The binder covers a face of thermonuclease, a nucleic-acid-cleaving enzyme, where strands, loops and helices present aromatic side chains among charged ones. The starting design, a 74-residue minibinder, lays two helices and the long loop between them across this surface. All structures and binding outcomes here come from computation rather than measurement.

Target sequence: MKYVGPSYKPNNQPFCIDDLPMGGFVKVTFLKIVDGDTAHFLLDGKDVTVRFLVINTPEIHPVVKPYANEAKNYTNQVLSKAKTIYLQSDKNDSLYDDTQSHRLLAWIWADYKLLNYQLVEKGYASVRYVNSEKLSYLDDLYKAQDIAIAKKRGIHNKKDDGKEAA

Starting binder: QLSEDQLRDLAFLFLQRLAQLAGEYSYPASYDSDEEDDEEAFKRFMAVNKRFLKNVPPGEKVSEEVLAFLKKYQ

This is the structural model for those sequences.
């Protein structure tokens, strides 16, 4: 099964992703980090910007928020060390965000681990942008968030001014 | 002959396709291991997803080598 989204031509548009295969799974190479929930990947020879589905990490711009750098560093370490990275689209959400950036929206699998889940469980991301109850791993993300809250990890440590729990 | 890394990748993709056809995506909810290597992570993925191997829809096929690899987890 081949997931098909809108096309862009190289001459005057962002990269084309017409061939997102196997029900929305595509193997990619990590290129560079943007922040905790956004990175660049090489997809079929093209540089694509991916925004990680259903999570939000603290902002770096215009002002660095607590745990913003920790989330970015965690994502960078996971993706830099990964031997195999897959993007998975979700048919219950858009292929792109609706901004001018034309970022792909995806679940990120690094060496058979769901990075979206890991970020939430560590307290580096919150569950956000829930546009459907049918999102593939939504219930798993809520369980990850419950763990992070119970253990007062990262953003859930209200007494911590951007440091790990004291 | 396919390497173990290649076999894990092909098995992963096959099971994810079966999960998609079933409409039942699953991930281990108690997953907390930055130190887990690829083999351990794959075993946890298999523990949750191998159930789809019981009722593979008609026309969904993998090579005999991948099938033999998958049987190790049943």
């Amino acid at each position: 099964m081949k997931y098909v989204g809108p096309s862009y031509k190289p001459n005057n548009q962002p990269f084309c992703i017409d061939d997102l295969p196997m029900g929305g799974f595509v193997k990619v190479t990590f290129l560079k980090i943007v922040d905790g929930d956004t990175a660049h990947f090489l997809l079929d020879g093209k540089d694509v910007t991916v925004r990680f589905l259903v999570i939000n990490t603290p902002e770096i711009h215009p002002v660095v928020k607590p745990y913003a750098n920790e989330a970015k560093n965690y994502t960078n370490q996971v993706l830099s060390k990964a031997k195999t990275i897959y993007l998975q689209s979700d048919k219950n959400d858009s292929l792109y965000d609706d901004t001018q950036s034309h970022r792909l929206l995806a679940w990120i699998w690094a060496d058979y681990k769901l990075l979206n889940y890991q970020l939430v469980e560590k307290g580096y991301a919150s569950v956000r942008y829930v546009n459907s109850e049918k999102l593939s791993y939504l219930d798993d993300l809520y369980k990850a968030q419950d763990i992070a809250i119970a253990k007062k990890r990262g953003i859930h440590n209200k007494k911590d001014d951007g440091k790990e729990a004291a | 002959q396919l390497s173990e890394d290649q076999l894990r990748d092909l098995a992963f993709l096959f099971l994810q396709r079966l999960a998609q056809l079933a409409g039942e995506y699953s991930y281990p909810a108690s997953y907390d291991s930055d130190e887990e290597d690829d083999e351990e992570a794959f075993k946890r993925f298999m523990a949750v997803n191998k159930r789809f191997l019981k009722n593979v829809p008609p026309g969904e096929k993998v090579s005999e080598e991948v099938l033999a690899f998958l049987k190790k987890y049943q």

Every substitution is made in the binder, on the running best, which at first is the starting design.

## Mutant 1

Is a mutant with threonine in place of Asp9 and lysine in place of Ala41 worth pursuing for binding?

Prediction: No, it binds far worse, and no reliable pose emerges. Asp9 forms a salt bridge with target Lys27, which threonine cannot do, and Ala41 lies against target Lys113, which may repel another lysine. Either could be responsible.

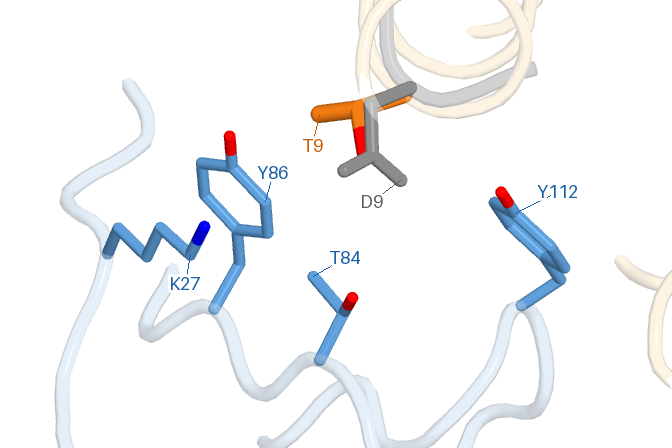
Threonine in place of Asp9 near target Lys27 and Tyr112, with the old side chain gray, the new one orange and target residues blue. Here and below, any dashes link polar atoms that lie close in one sampled model; a bond that most other predictions lack is treated as absent in the text.

## Mutant 2

Do methionine in place of Phe12, histidine in place of Gln20 and histidine in place of Tyr25 improve binding?

Prediction: No, a large regression, with no trustworthy pose. Phe12 nestles among the target's Phe25, Tyr86, Trp109 and Tyr112, so losing its ring is a plausible cause. However, Gln20's hydrogen bond to target Gly23 and Tyr25's packing on target Ser136 and Tyr137 are also at stake.

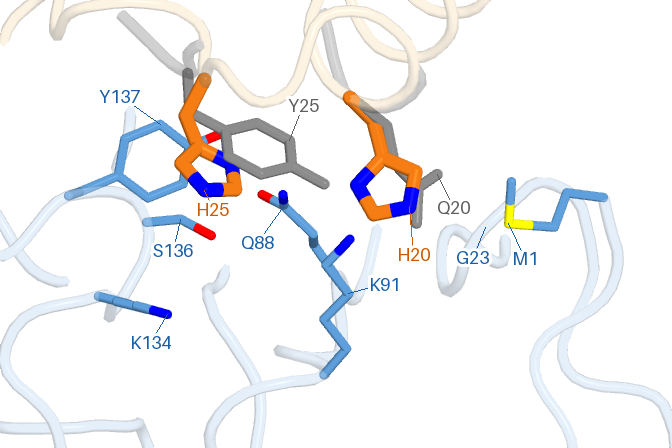
Histidines in place of Gln20 and Tyr25, overlaid on the earlier pose near target Gly23, Ser136 and Tyr137.

## Mutant 3

Is binding better with arginine in place of Gln16, leucine in place of Tyr27 and aspartate in place of Ala41, or not?

Prediction: Not. It is far worse, and the binder cannot be placed with confidence. Tyr27 reaches broadly across target residues including Trp109, Leu114, Tyr117 and Tyr137, a space leucine probably fills less well. The new charge beside target Phe25, at position 16, may also hurt.

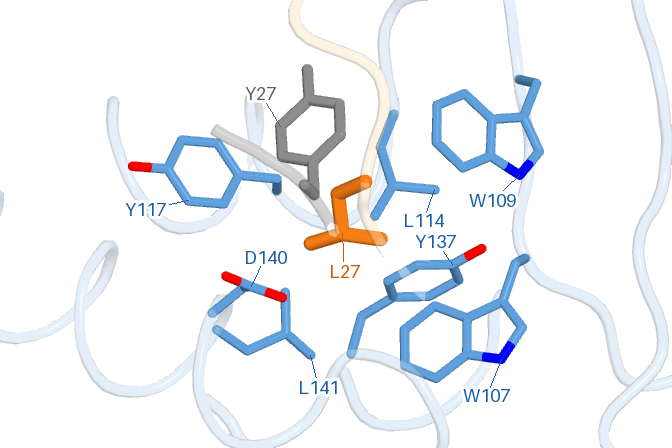
Leucine in place of Tyr27, overlaid on the earlier pose near target Trp109, Leu114, Tyr117 and Tyr137.

## Mutant 4

Do methionine in place of Gln16 and asparagine in place of Gln20 bring about stronger binding than that of the running best?

Prediction: Yes, stronger binding results. Met16, in the first helix, keeps the contact with target Phe25, and its nonpolar side chain may suit that ring better. Asn20 moves a hydrogen bond from the backbone of target Gly23 to that of Met22. Both substitutions carry forward.

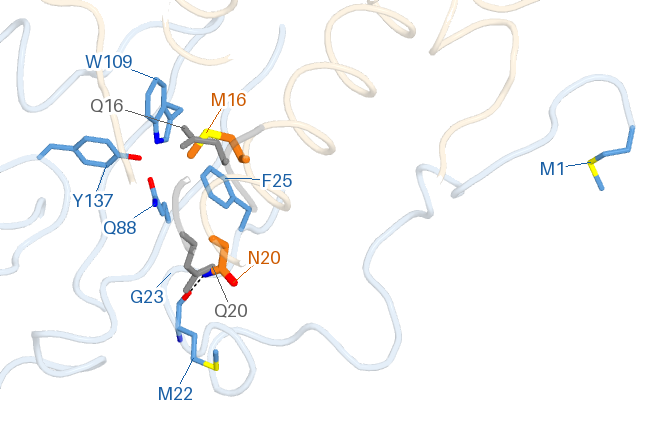
Methionine in place of Gln16 and asparagine in place of Gln20, near target Met22, Gly23 and Phe25.

## Mutant 5

Would one anticipate weaker binding with glutamate in place of Gln1, leucine in place of Phe12 and leucine in place of Phe42?

Prediction: Yes, much weaker binding is anticipated. Leu12 retains the target's Tyr86 and Tyr112 but loses its Phe25 and Trp109, and the binder shifts. Leu42 still meets target Tyr112, and position 1 has no lasting contact either way, so suspicion falls on position 12.

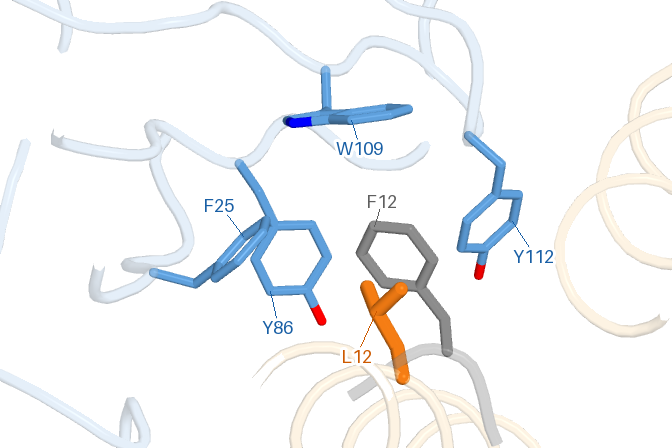
Leucine in place of Phe12, among target Phe25, Tyr86, Trp109 and Tyr112.

## Mutant 6

Is a mutant with alanine in place of Leu13, phenylalanine in place of Tyr25 and glycine in place of Ser30 worth pursuing?

Prediction: Yes, it binds better. Flexible Gly30 gains a backbone hydrogen bond to target Tyr117, perhaps by letting the loop settle. The binder's Phe25 still lies on target Ser136 and Tyr137, though tyrosine's hydrogen bond to target Met22 is gone, and Ala13 gives up most of leucine's packing. All three carry forward and share the credit.

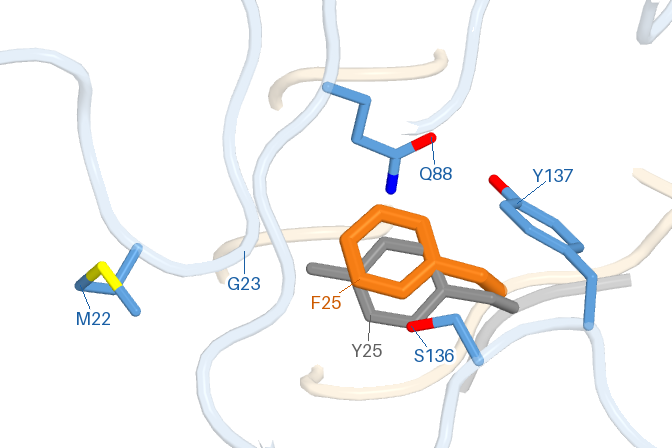
Phenylalanine in place of Tyr25, near target Met22, Ser136 and Tyr137.

## Mutant 7

Do glutamate in place of Asp9, glutamine in place of Ala13 and aspartate in place of Glu36 improve binding?

Prediction: Yes, an improvement. Gln13 is long enough to pack against and hydrogen-bond with target Tyr86, which alanine only grazes. Glu9 preserves aspartate's contacts, including the salt bridge to target Lys27, and Asp36 makes a backbone hydrogen bond to target Lys113. The three join the running best, their separate contributions unknown.

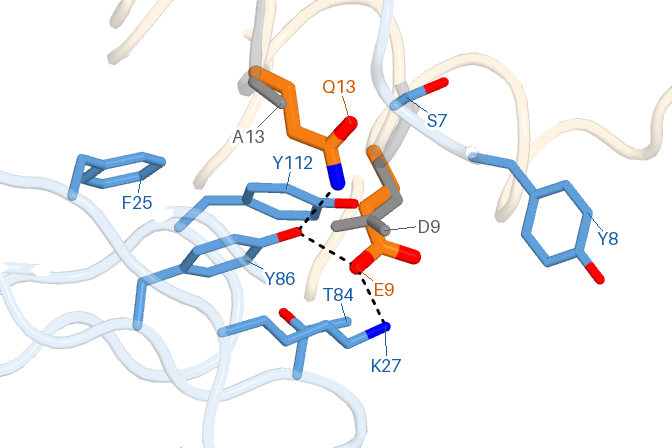
Glutamate in place of Asp9 and glutamine in place of Ala13, near target Lys27 and Tyr86.

## Mutant 8

Is binding better with asparagine in place of Glu9 and leucine in place of the binder's Phe25, or not?

Prediction: Not. It is worse. Neutral Asn9 keeps hydrogen bonds to target Tyr86 and Tyr112 but forfeits the salt bridge to target Lys27. Leu25 holds target Tyr137 but loses Ser136, and the pose moves. Both charge and ring may matter.

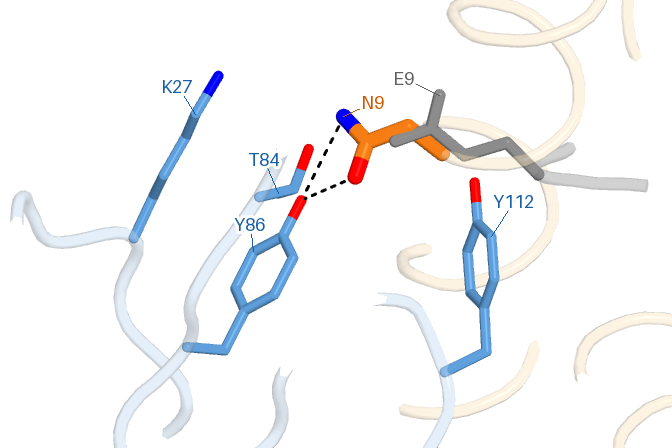
Asparagine in place of Glu9, near target Lys27, Tyr86 and Tyr112.

## Mutant 9

Do phenylalanine in place of Tyr31, proline in place of Asp32 and alanine in place of Val62 strengthen binding?

Prediction: No, binding weakens sharply. Phe31 finds new packing on target Leu114, Tyr117 and Asp140, but Pro32 loses aspartate's salt bridge to target Arg153 and may constrain the loop. Position 62 stays clear of the target.

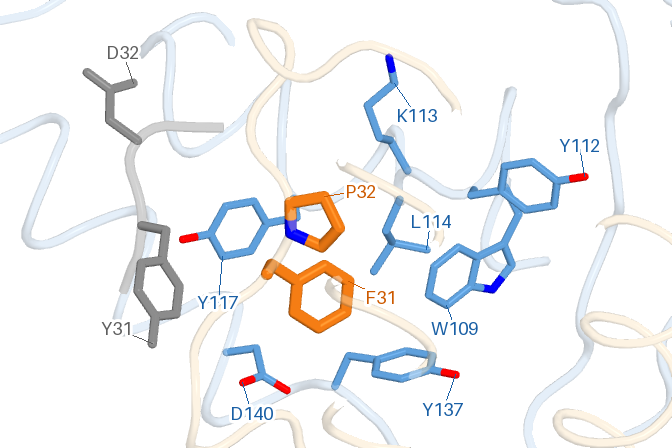
Phenylalanine in place of Tyr31 and proline in place of Asp32, with the old binder overlaid on the new pose near target Lys113, Leu114 and Tyr117.

## Mutant 10

Would one anticipate weaker binding than the running best's with leucine in place of Tyr27 and phenylalanine in place of Tyr31?

Prediction: Yes, weaker binding is anticipated. Leu27 keeps much of the packing but cannot reproduce tyrosine's hydrogen bond to the backbone of target Leu114. Phe31 settles on target Lys113 and Tyr117, while the binder shifts and its Ala29 loses contact. Tyr27 may help position the whole loop.

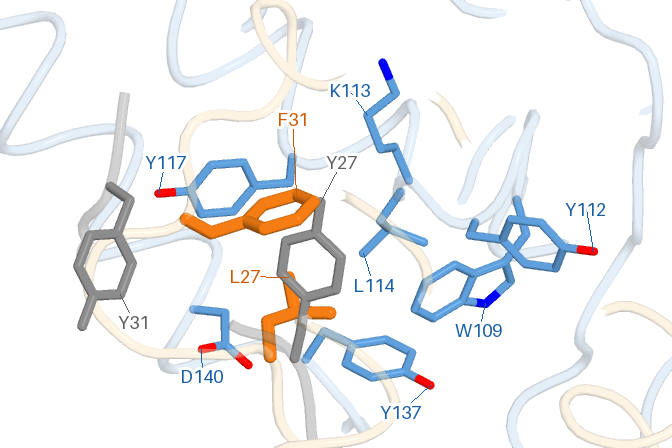
Leucine in place of Tyr27 and phenylalanine in place of Tyr31, near target Trp109, Leu114 and Tyr117.

## Mutant 11

Is a mutant with isoleucine in place of Phe12, arginine in place of Ser33 and valine in place of Ser63 worth pursuing?

Prediction: No, it binds far worse, without a dependable pose. Position 12 again loses its ring, and bulky arginine replaces a serine that hydrogen-bonds to target Glu121. Either seems likelier to matter than Ser63, which has no stable target contact.

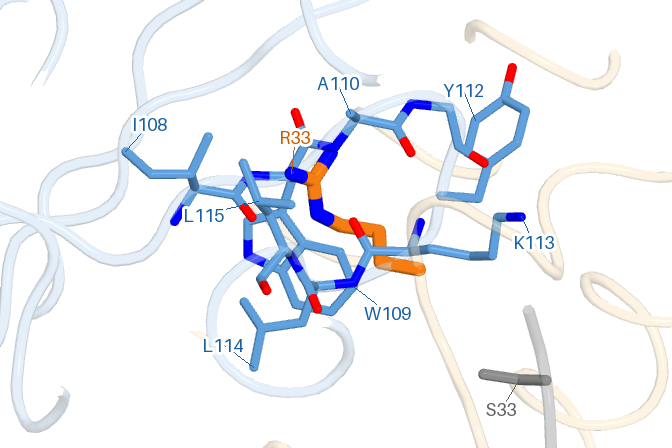
Arginine in place of Ser33, overlaid on the earlier pose near target residues Ile108 to Leu115.

## Mutant 12

Do aspartate in place of Arg8, leucine in place of Asp38 and asparagine in place of Val62 improve binding?

Prediction: No, a severe regression, and the pose is uncertain. Arg8 rests on target Tyr112, where short, acidic aspartate is probably a poor substitute. Leucine at 38, in the second helix, cannot keep the salt bridge to target Lys83.

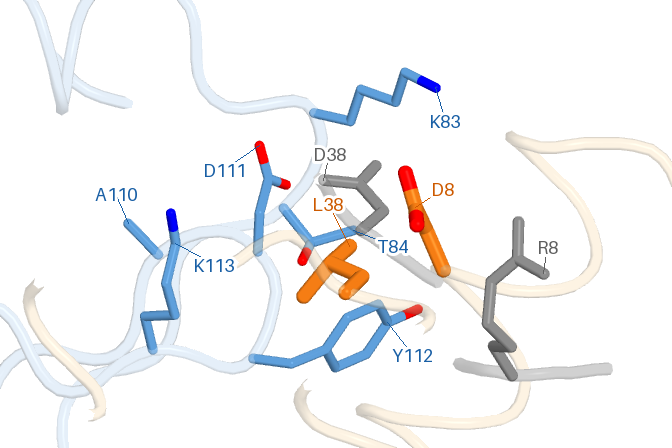
Aspartate in place of Arg8 and leucine in place of Asp38, overlaid on the earlier pose near target Lys83, Asp111 and Tyr112.

## Mutant 13

Is binding better with isoleucine in place of Asp32 and valine in place of Phe45, or not?

Prediction: Not. It is worse. Ile32 trades the salt bridge with target Arg153 for packing on target Lys113. Val45 no longer reaches target Trp109, and the binder repositions. Either loss could explain the decline.

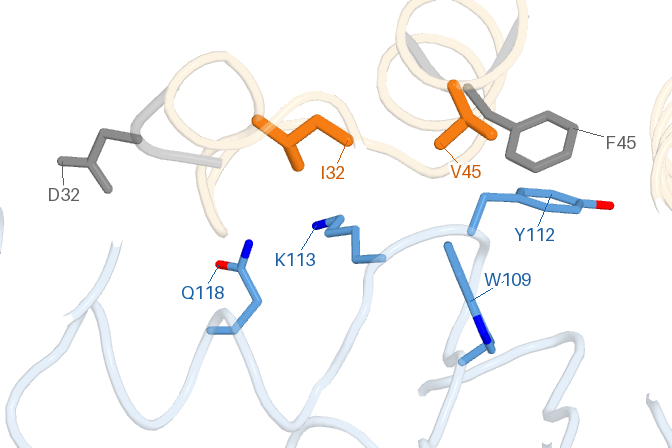
Isoleucine in place of Asp32 and valine in place of Phe45, with the old binder overlaid on the new pose near target Trp109 and Lys113.

## Mutant 14

Do tryptophan in place of Phe45 and isoleucine in place of Val56 bring about stronger binding?

Prediction: No; binding roughly matches the running best. Trp45 meets target Trp109 as phenylalanine does, suggesting that either ring serves, and position 56 lies outside the interface. Neither substitution is kept.

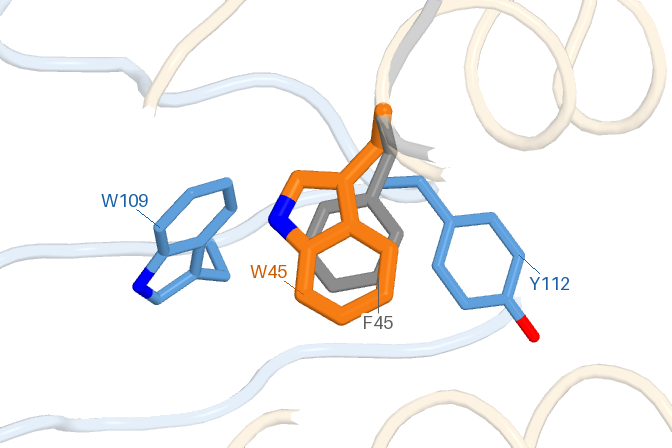
Tryptophan in place of Phe45, near target Trp109 and Tyr112.

## Mutant 15

Would one anticipate weaker binding with glutamate in place of Arg8 and methionine in place of Ala29?

Prediction: Yes, weaker binding is anticipated. Glu8 only brushes target Tyr112, and the binder's Asp5 loses its salt bridge to target Lys83. Met29 touches the same target residues as alanine (Tyr117, Asp140 and Lys143), but neighboring Gly30 loses its hydrogen bond, possibly through crowding.

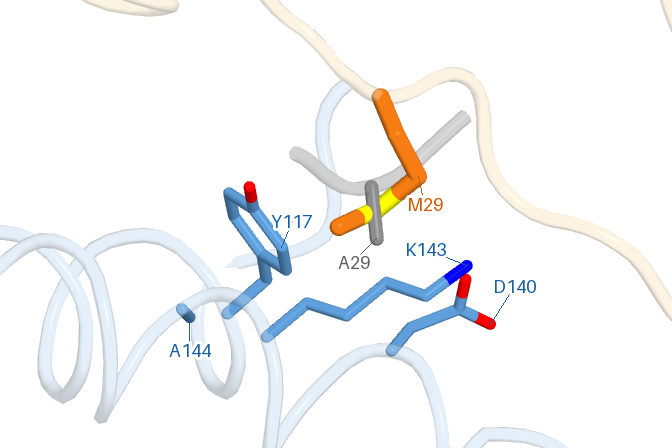
Methionine in place of Ala29, near target Tyr117, Asp140 and Lys143.

## Mutant 16

Is a mutant with leucine in place of Arg8, glutamine in place of Val62 and leucine in place of Ser63 worth pursuing?

Prediction: No, it binds far worse. Leu8 scarcely reaches target Tyr112, Gln62 picks up target Tyr3, Leu63 makes no consistent contact, and the pose changes. These contacts hardly explain so large a drop.

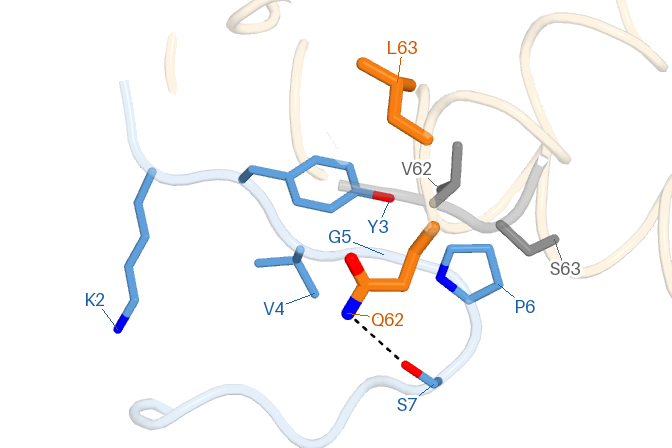
Glutamine in place of Val62 and leucine in place of Ser63, near target residues Lys2 to Ser7.

## Mutant 17

Do histidine in place of the binder's Phe25, arginine in place of Asp38 and alanine in place of Glu60 improve binding?

Prediction: No; binding is about the same. Arg38 exchanges a salt bridge with target Lys83 for one with target Asp111, so either charge finds a partner here. His25 keeps the ring's packing and hydrogen-bonds to target Gln88, while position 60 stays off the interface. The pose shifts and the binder's Arg8 leaves target Tyr112, perhaps offsetting any gain. The running best stands.

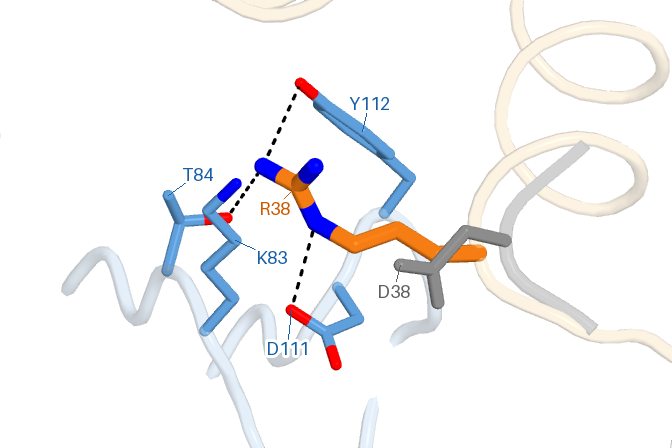
Arginine in place of Asp38, near target Lys83, Thr84, Asp111 and Tyr112.

## Mutant 18

Is binding better with tryptophan in place of Asp5, valine in place of Gly30 and glutamate in place of Asp34, or not?

Prediction: Not. It is far worse. Trp5 packs against target Lys83 but cannot form aspartate's salt bridge. Val30 loses the backbone hydrogen bond to target Tyr117, and Glu34 stays paired with target Lys122 but drops the hydrogen bond to target Tyr74. These losses may add up.

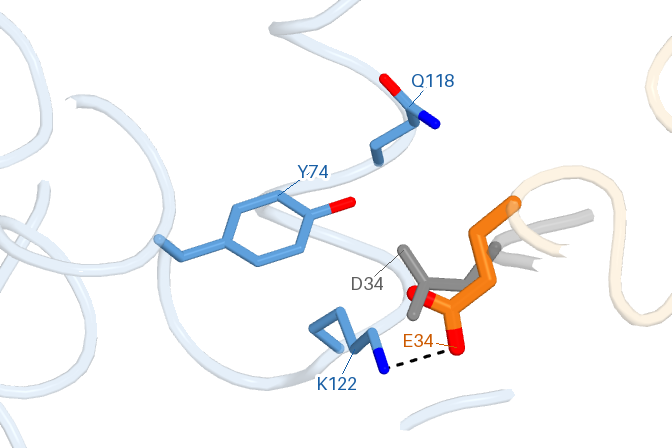
Glutamate in place of Asp34, near target Tyr74, Gln118 and Lys122.

## What this target wants

The best design overall is mutant 7, predicted to bind far better than the start. It carries Glu9, Gln13, Met16, Asn20, Phe25, Gly30 and Asp36.

Final binder: QLSEDQLRELAFQFLMRLANLAGEFSYPAGYDSDEDDDEEAFKRFMAVNKRFLKNVPPGEKVSEEVLAFLKKYQ

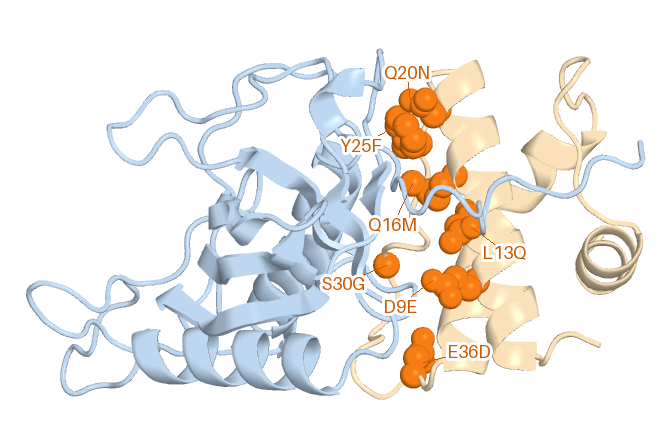
The final complex, with the target pale blue, the binder pale orange and side chains that differ from the start as orange spheres.

Because substitutions come in groups, lessons about single positions are inferences. The predictions favor covering the target's aromatic patch of Phe25, Tyr86, Trp109 and Tyr112 with phenylalanine at binder position 12, methionine at 16 and an aromatic ring at 45, edged by arginine at 8 and glutamine at 13. In the binder's loop, they favor a ring at 25, tyrosine at 27 to pack and hydrogen-bond, and small residues at 29 and 30.

Around this core, the predictions favor acidic binder residues at 5, 9, 32 and 34, facing the target's Lys83, Lys27, Arg153 and Lys122 respectively, while position 38 appears to accept either charge. They weigh against trading interface rings for aliphatic side chains, neutralizing those acids, or adding bulk where the loop lies close to the target.